The target is methylated-DNA--protein-cysteine methyltransferase.

Target sequence: MKNNQKEIIYYGKIEHNNWSMYLAATDNGLCYVGSQDKGLDEIETWTAKKRADAKLIHDEEKINVYKKQLVSYLDGERKEFDLPVDLKGTAFQESVWEALQHIPYGKTVSYMDIAEKIEKPKAVRAVGAAIGANPVMILVPCHRVIAKDGKLIGFRGGIPMKERLLALEQG

Starting minibinder: SEYDKALSELLDEIGEVPGLSKKLQLKAVDRFVEEMTDEEVAELVKKKGSYRAAFRYFFEEFLKEQ

Co-folded model of the target and the binder:
Amino acid sequence: MKNNQKEIIYYGKIEHNNWSMYLAATDNGLCYVGSQDKGLDEIETWTAKKRADAKLIHDEEKINVYKKQLVSYLDGERKEFDLPVDLKGTAFQESVWEALQHIPYGKTVSYMDIAEKIEKPKAVRAVGAAIGANPVMILVPCHRVIAKDGKLIGFRGGIPMKERLLALEQG
Amino acid sequence: SEYDKALSELLDEIGEVPGLSKKLQLKAVDRFVEEMTDEEVAELVKKKGSYRAAFRYFFEEFLKEQ
Repeated sequence: MKNNQKEIIYYGKIEHNNWSMYLAATDNGLCYVGSQDKGLDEIETWTAKKRADAKLIHDEEKINVYKKQLVSYLDGERKEFDLPVDLKGTAFQESVWEALQHIPYGKTVSYMDIAEKIEKPKAVRAVGAAIGANPVMILVPCHRVIAKDGKLIGFRGGIPMKERLLALEQG
Repeated sequence: SEYDKALSELLDEIGEVPGLSKKLQLKAVDRFVEEMTDEEVAELVKKKGSYRAAFRYFFEEFLKEQ
């Protein structure tokens, strides 16, 4: 009887200096950072696919701690976060996302650099797929990975958002 | 690309198999990289009709061997 209780995902929204994105968190940490200018349906779709047992609840108070640090980062006043993230994926995806977390603010690396870091240099294309599946943009800094020739190949939030984040970090 | 979409789906599907250990999840990725060369993918896509079908067939065969 008590085993039917769903995990709760709390969500709220950043609207700040032309940044507009949803955030979602569990009791274990930030689990989703939404794309610039996308609606709540992005989080609803993601939740249905990746956290099917979860109930999505609007709660700005629960989100406030994440919102404050993200706003400070978006203003260029914060370079590092001290917030928990709640990442769930395959072992391969999680190994890639862990490697991303070591890329310093203001620096970029190549997709091959990530493949080498996880000791799978033949898996560059699969690394790119895992990077694109990152649910917690910014805190897990997938925007800091670029092609060797400097091109911006992809970003879940779109190339304009990636460009804006990279420009912010240059400072 | 259709290849990259199918690859992303394969990576997700590997994590959806109940009881598949983290070690076996990584082995599946290693096996894919080793065995699914451009030539082999092209042949399998021709037989199966799409990258998605080809990669699903690969993963089904991998699971049978475990």

All structures and binding effects here are computational predictions, with no experimental measurements behind them.

## Variant 1

Problem: What do Y3Q in binder helix 1 and V33Y in helix 2 do to the starting design?

Solution: The variant underperforms badly in silico. In the parent, Y3 rests against target R125, and V33 against target K122 and A123. With one ring removed and another added, the binder cannot be placed reliably, and either replacement could be responsible.

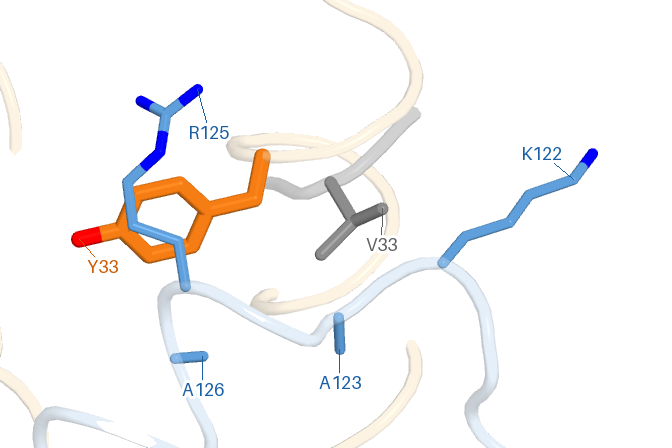
V33Y near target K122, A123, R125 and A126, with the old side chain gray, the new one orange and target residues blue. Each close-up shows one of several predicted models, with close polar atoms joined by dashes; the discussion ignores those that don't recur across predictions.

## Variant 2

Problem: How do Y3F and L7S, both in helix 1, fare?

Solution: They rank far lower, with no dependable binding position. The parent's L7 lies against target R125, A126 and A129, a patch that small, polar serine would probably cover poorly. However, Y3 changes too.

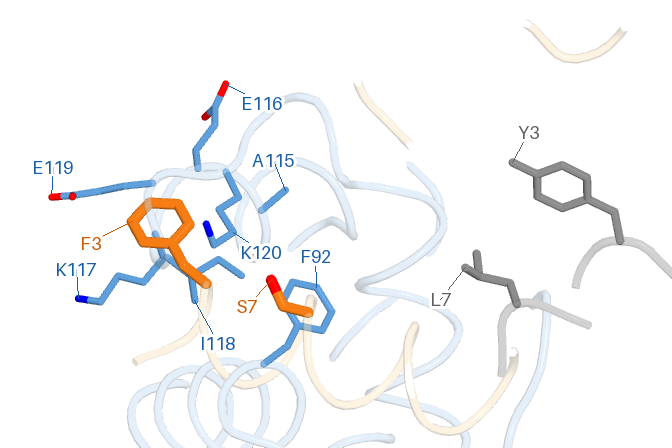
Y3F and L7S overlaid on the parent's pose, with target F92 and A115 through K120.

## Variant 3

Problem: What about Y3F alone?

Solution: The predicted loss is again large, so L7S is not needed to explain the previous result. Removing only the hydroxyl leaves the docking uncertain. That group seems to matter, though Y3's packing against target R125 does not show why.

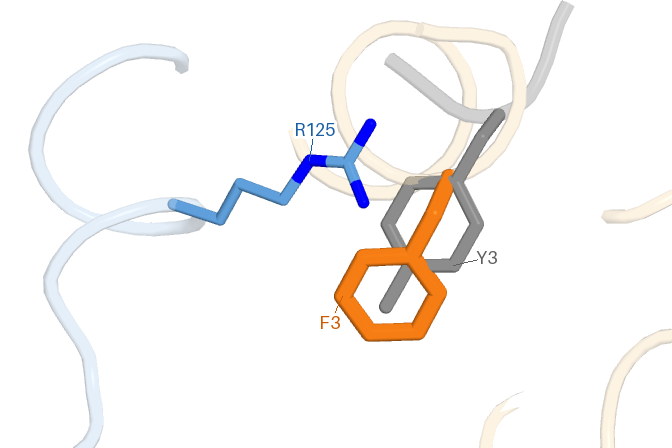
Y3F overlaid on the parent's pose, beside target R125.

## Variant 4

Problem: What follows from S8A in helix 1 with F58W in helix 4?

Solution: The pair outperforms the parent in silico and is carried forward. A8 grazes target A129 just as serine does, and neither ring at 58 keeps hold of the target. Alanine's preference for helices or better internal packing by tryptophan might help, but their effects are not separated.

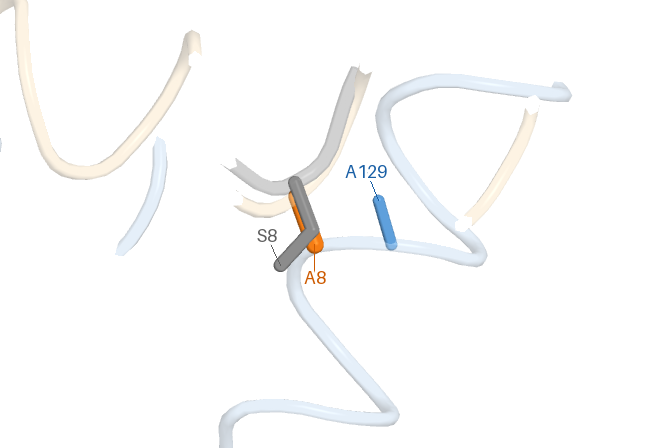
S8A beside target A129.

## Variant 5

Problem: How does the binder respond to I14N in helix 1?

Solution: It ranks far lower. I14 only brushes target T90, yet with asparagine no trustworthy pose emerges. So light a contact explains little; isoleucine may instead support the binder's own fold.

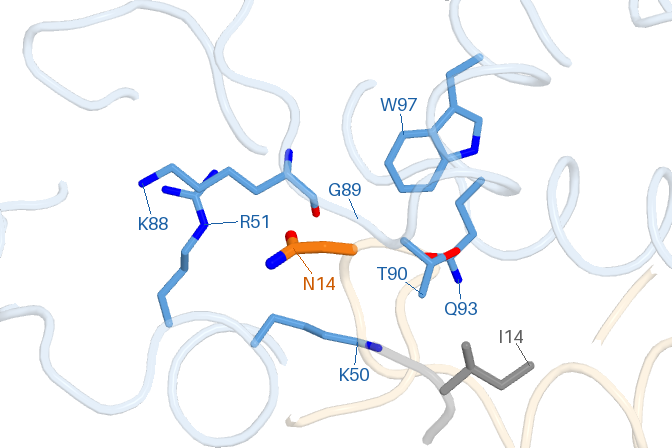
I14N overlaid on the parent's pose, with target residues including K88, G89, T90 and Q93.

## Variant 6

Problem: What happens with D12N and G15K in helix 1?

Solution: A large predicted loss follows, and the binding position is unresolved. The parent's D12 forms a salt bridge with target K50 and a hydrogen bond to target Q93, while G15 skims target T90. Losing the acid or adding a long, positive side chain nearby could each disturb this region.

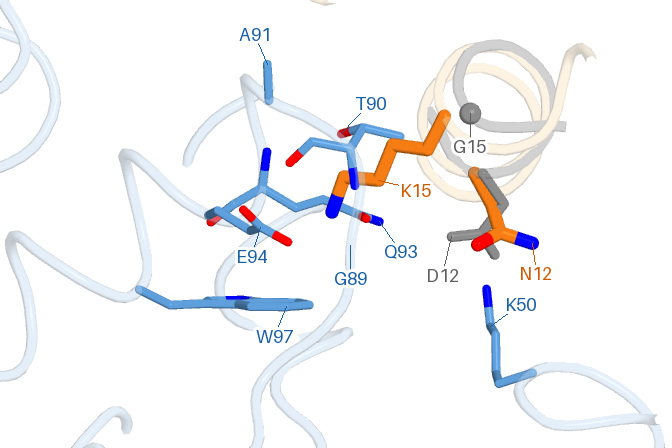
D12N and G15K overlaid on the parent's pose, with target residues including K50, T90 and Q93.

## Variant 7

Problem: How does I14L in helix 1 combine with Q25H in helix 2?

Solution: The combination is far inferior by the score and docks unreliably. In the parent, Q25 leans on target T90 and hydrogen-bonds to the backbone of target A91. Histidine may not reproduce that geometry, although reshaping I14, also near T90, could contribute.

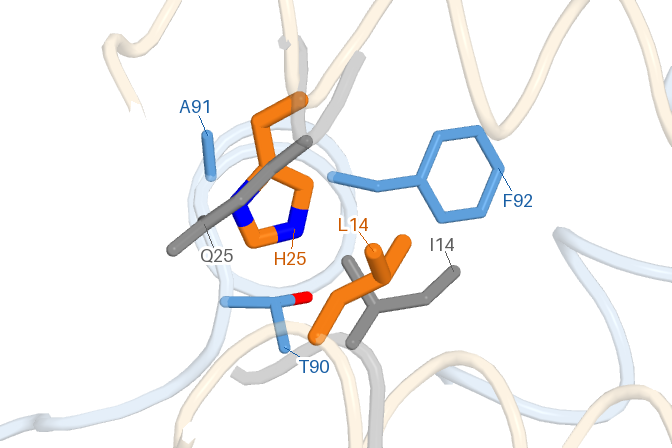
Q25H and I14L with target T90, A91 and F92.

## Variant 8

Problem: What does the charge reversal E60K do in helix 4?

Solution: It underperforms heavily in silico. Neither side chain stays in touch with the target. Elsewhere, binder S1 and D38 gain polar contacts with target R125, and I14 settles against target T90. These additions do not explain the loss.

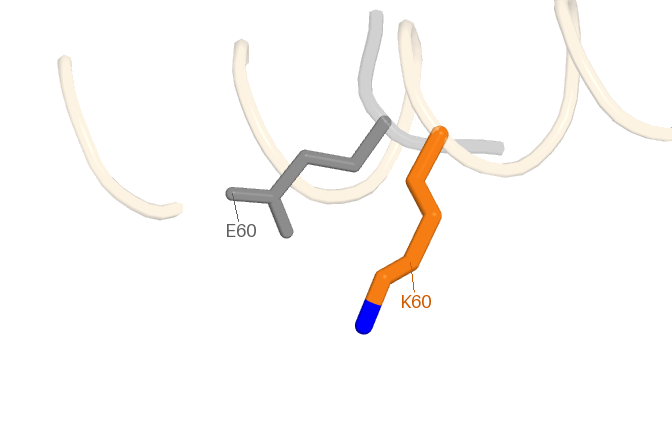
E60K, with no target residue close enough to draw.

## Variant 9

Problem: Where does L26F, in helix 2, rank?

Solution: Lower than the parent. Phenylalanine keeps leucine's packing against target A91 and F92 and reaches target K120. The new contacts of binder I14 and D38 reappear, but D12 loses its hydrogen bond to target Q93. The larger ring may nudge the binder out of position.

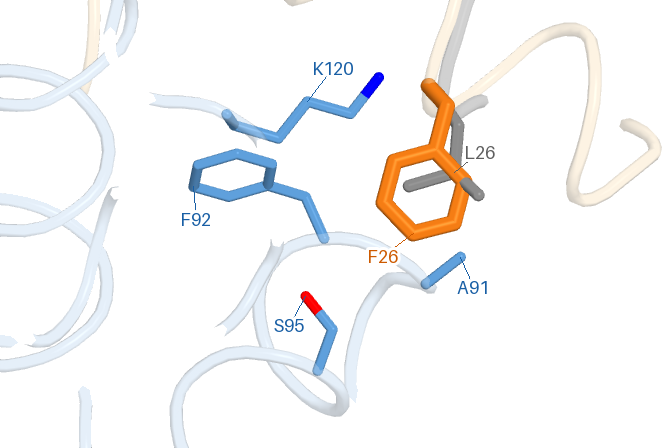
L26F with target A91, F92, S95 and K120.

## Variant 10

Problem: What about E40K, a charge reversal in helix 3?

Solution: This is a predicted gain, and K40 joins the parent. Neither residue makes a lasting target contact, so any benefit is presumably indirect, perhaps through the binder's own charge balance.

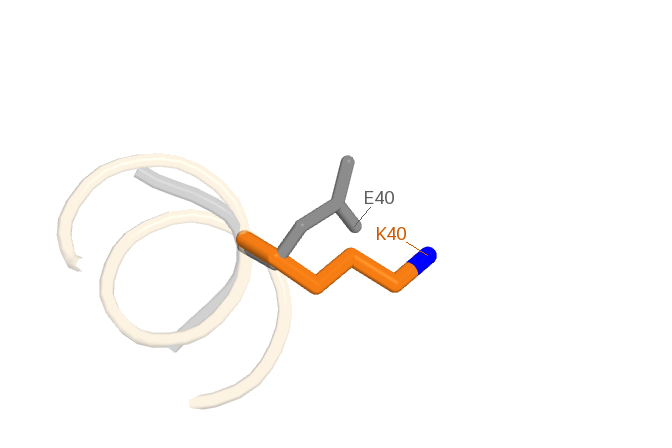
E40K, with no target residue within drawing range.

## Variant 11

Problem: What comes of L7M and A8V, neighbors in helix 1?

Solution: The variant is inferior by the score. M7 retains target A126 and A129 but lets go of R125, while V8 presses more fully on A129. Binder S1 gains a hydrogen bond to target R125, and D12 loses its bond to target Q93. The new contacts apparently fail to offset those lost.

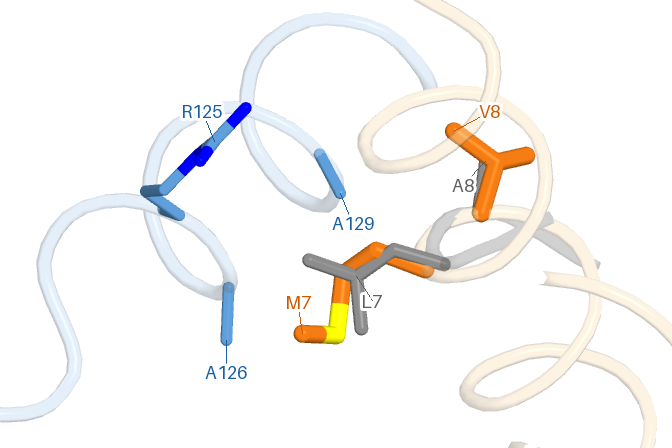
L7M and A8V with target R125, A126 and A129.

## Variant 12

Problem: How does E60K fare alongside L10F in helix 1?

Solution: The pair ranks higher and becomes the parent. Neither position steadily touches the target, but binder L11 gains packing against target A126, perhaps through a subtle helix adjustment. E60K alone ranks far lower in a parent lacking K40, so context may matter, and L10F cannot take sole credit.

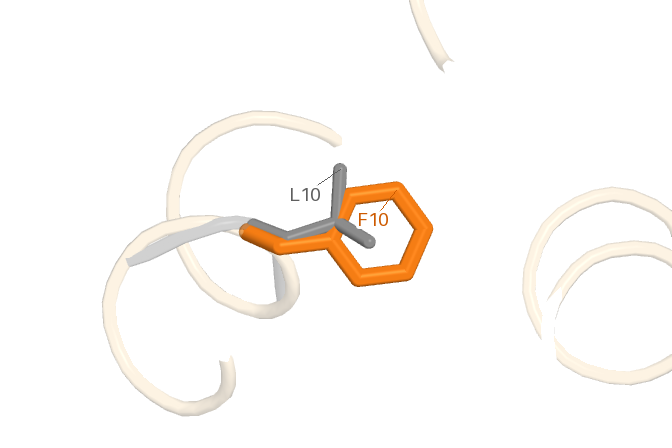
L10F, with no target residue near enough to show.

## Variant 13

Problem: What is the effect of L26Y in helix 2?

Solution: It brings a predicted loss. Tyrosine keeps leucine's contacts with target A91 and F92, extends to S95 and K120, and hydrogen-bonds to S95 and the A91 backbone. Both aromatics tried here touch more yet rank lower, suggesting that leucine's size and shape fit better.

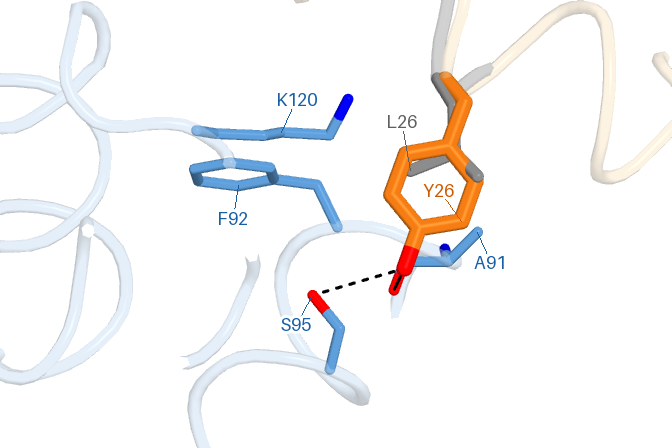
L26Y with target A91, F92, S95 and K120.

## Variant 14

Problem: How does V29L in helix 2 compare?

Solution: It underperforms in silico. Both side chains sit against target F92, so the contacts give no explanation. Compact valine may simply fit that ring more snugly.

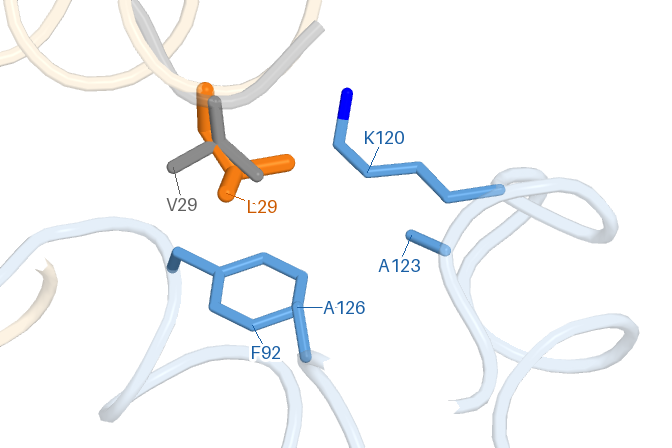
V29L with target F92, K120, A123 and A126.

## Variant 15

Problem: And if A8Y in helix 1 accompanies V29L?

Solution: The variant ranks far below the parent. L29 still meets target F92, while position 8 trades a light touch on target A129 for packing against G132 and A133. The drop exceeds that of V29L alone, suggesting that tyrosine's bulk adds a cost.

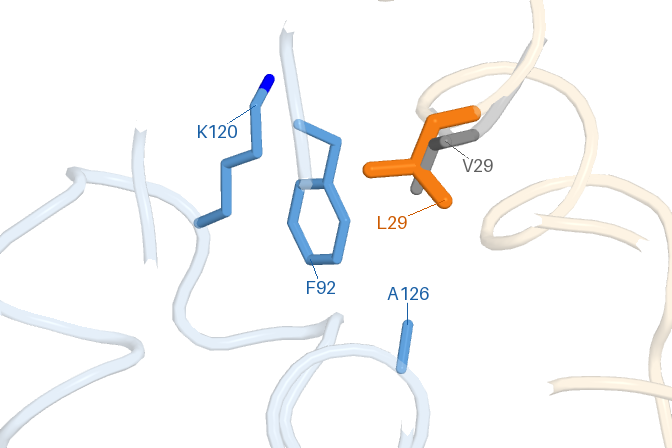
V29L with target F92, K120 and A126.

## Variant 16

Problem: What results from L24E in helix 2 with the reversion W58F?

Solution: The ranking is essentially unchanged, and the parent stays. Neither position has a persistent target contact before or after. Both may be tolerant, unless the effects cancel.

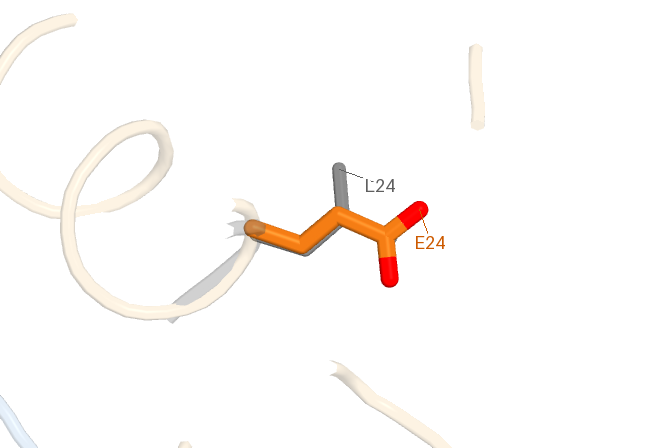
L24E, with no target residue close enough to appear.

## Variant 17

Problem: What do the acidic replacements Y3D and L7D do in helix 1?

Solution: They are far inferior by the score. Position 3 loses its hold on target R125. D7 packs against that arginine and forms a salt bridge with it, but abandons target A126 and A129. Binder D38 also pairs with R125, while D4 loses it and L11 loses A126. Extra charge seems a poor substitute for nonpolar coverage.

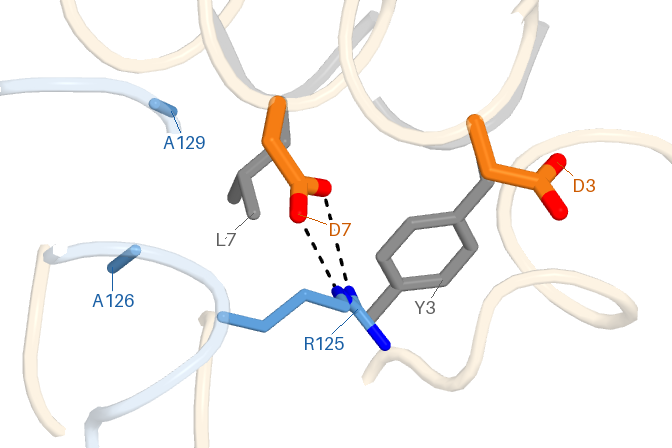
L7D and Y3D with target R125, A126 and A129.

## Variant 18

Problem: How do the amides D4N in helix 1 and D30N in helix 2 perform?

Solution: The predicted loss is large. Position 4 gives up its salt bridge to target R125, and position 30 trades its salt bridge to target K120 for a hydrogen bond. Binder D38 picks up R125, apparently without compensating. Charge probably matters at one or both positions.

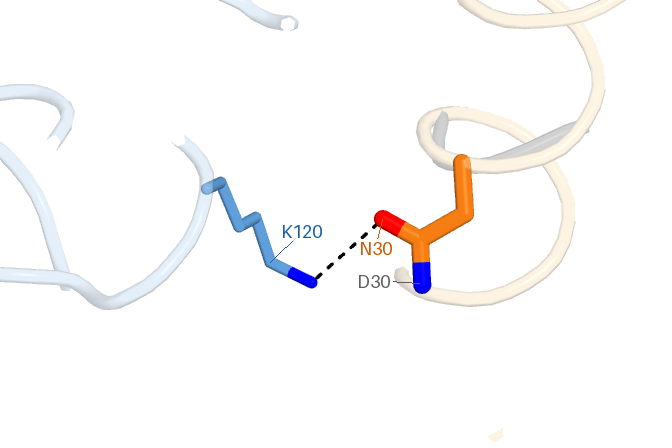
D30N beside target K120.

## Variant 19

Problem: What happens with Q25R in helix 2?

Solution: It ranks far lower, and its placement is uncertain. Longer, charged arginine may be unable to match glutamine's packing on target T90 and hydrogen bond to the target A91 backbone, a reading consistent with the Q25H variant.

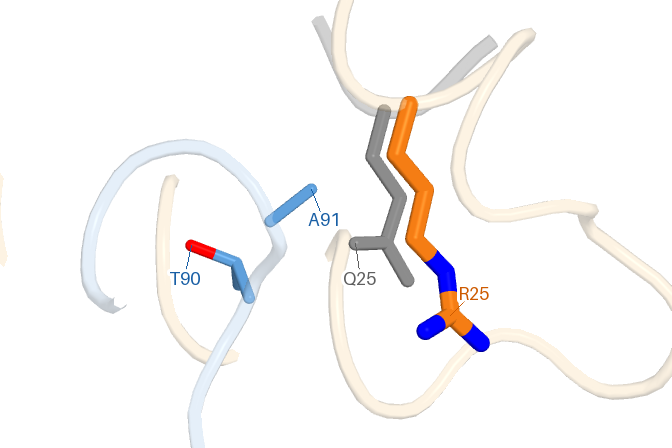
Q25R with target T90 and A91.

## What the target wants

The best design is variant 12, which carries S8A, L10F, E40K, F58W and E60K. It ranks far above the start and has a confidently predicted interface.

Final sequence: SEYDKALAEFLDEIGEVPGLSKKLQLKAVDRFVEEMTDEKVAELVKKKGSYRAAFRYWFKEFLKEQ

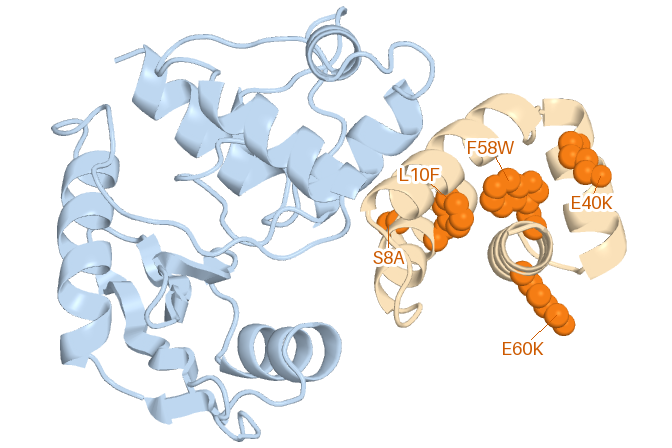
The final complex, with the target pale blue, the binder pale orange and side chains that differ from the start as orange spheres.

The predictions favor a nonpolar center of moderately sized side chains. Binder L7 and L11 cover the target helix around A126 and A129, while L11, L26 and V29 meet target F92. Binder K22 and V33, neither tested alone, pack against target A91 and K122/A123 respectively.

Around that center, they favor tyrosine at binder position 3 against target R125, glutamine at 25 for the target A91 backbone, and aspartates at 4, 12 and 30 facing target R125, K50 and K120. The evidence for those acids comes only from paired replacements.

The modelled results argue against aromatics at binder position 26, extra bulk at 8 or 29, and polar residues at 7 or 14. More contacts do not guarantee a higher rank: every retained replacement lies at the edge of the interface or away from it.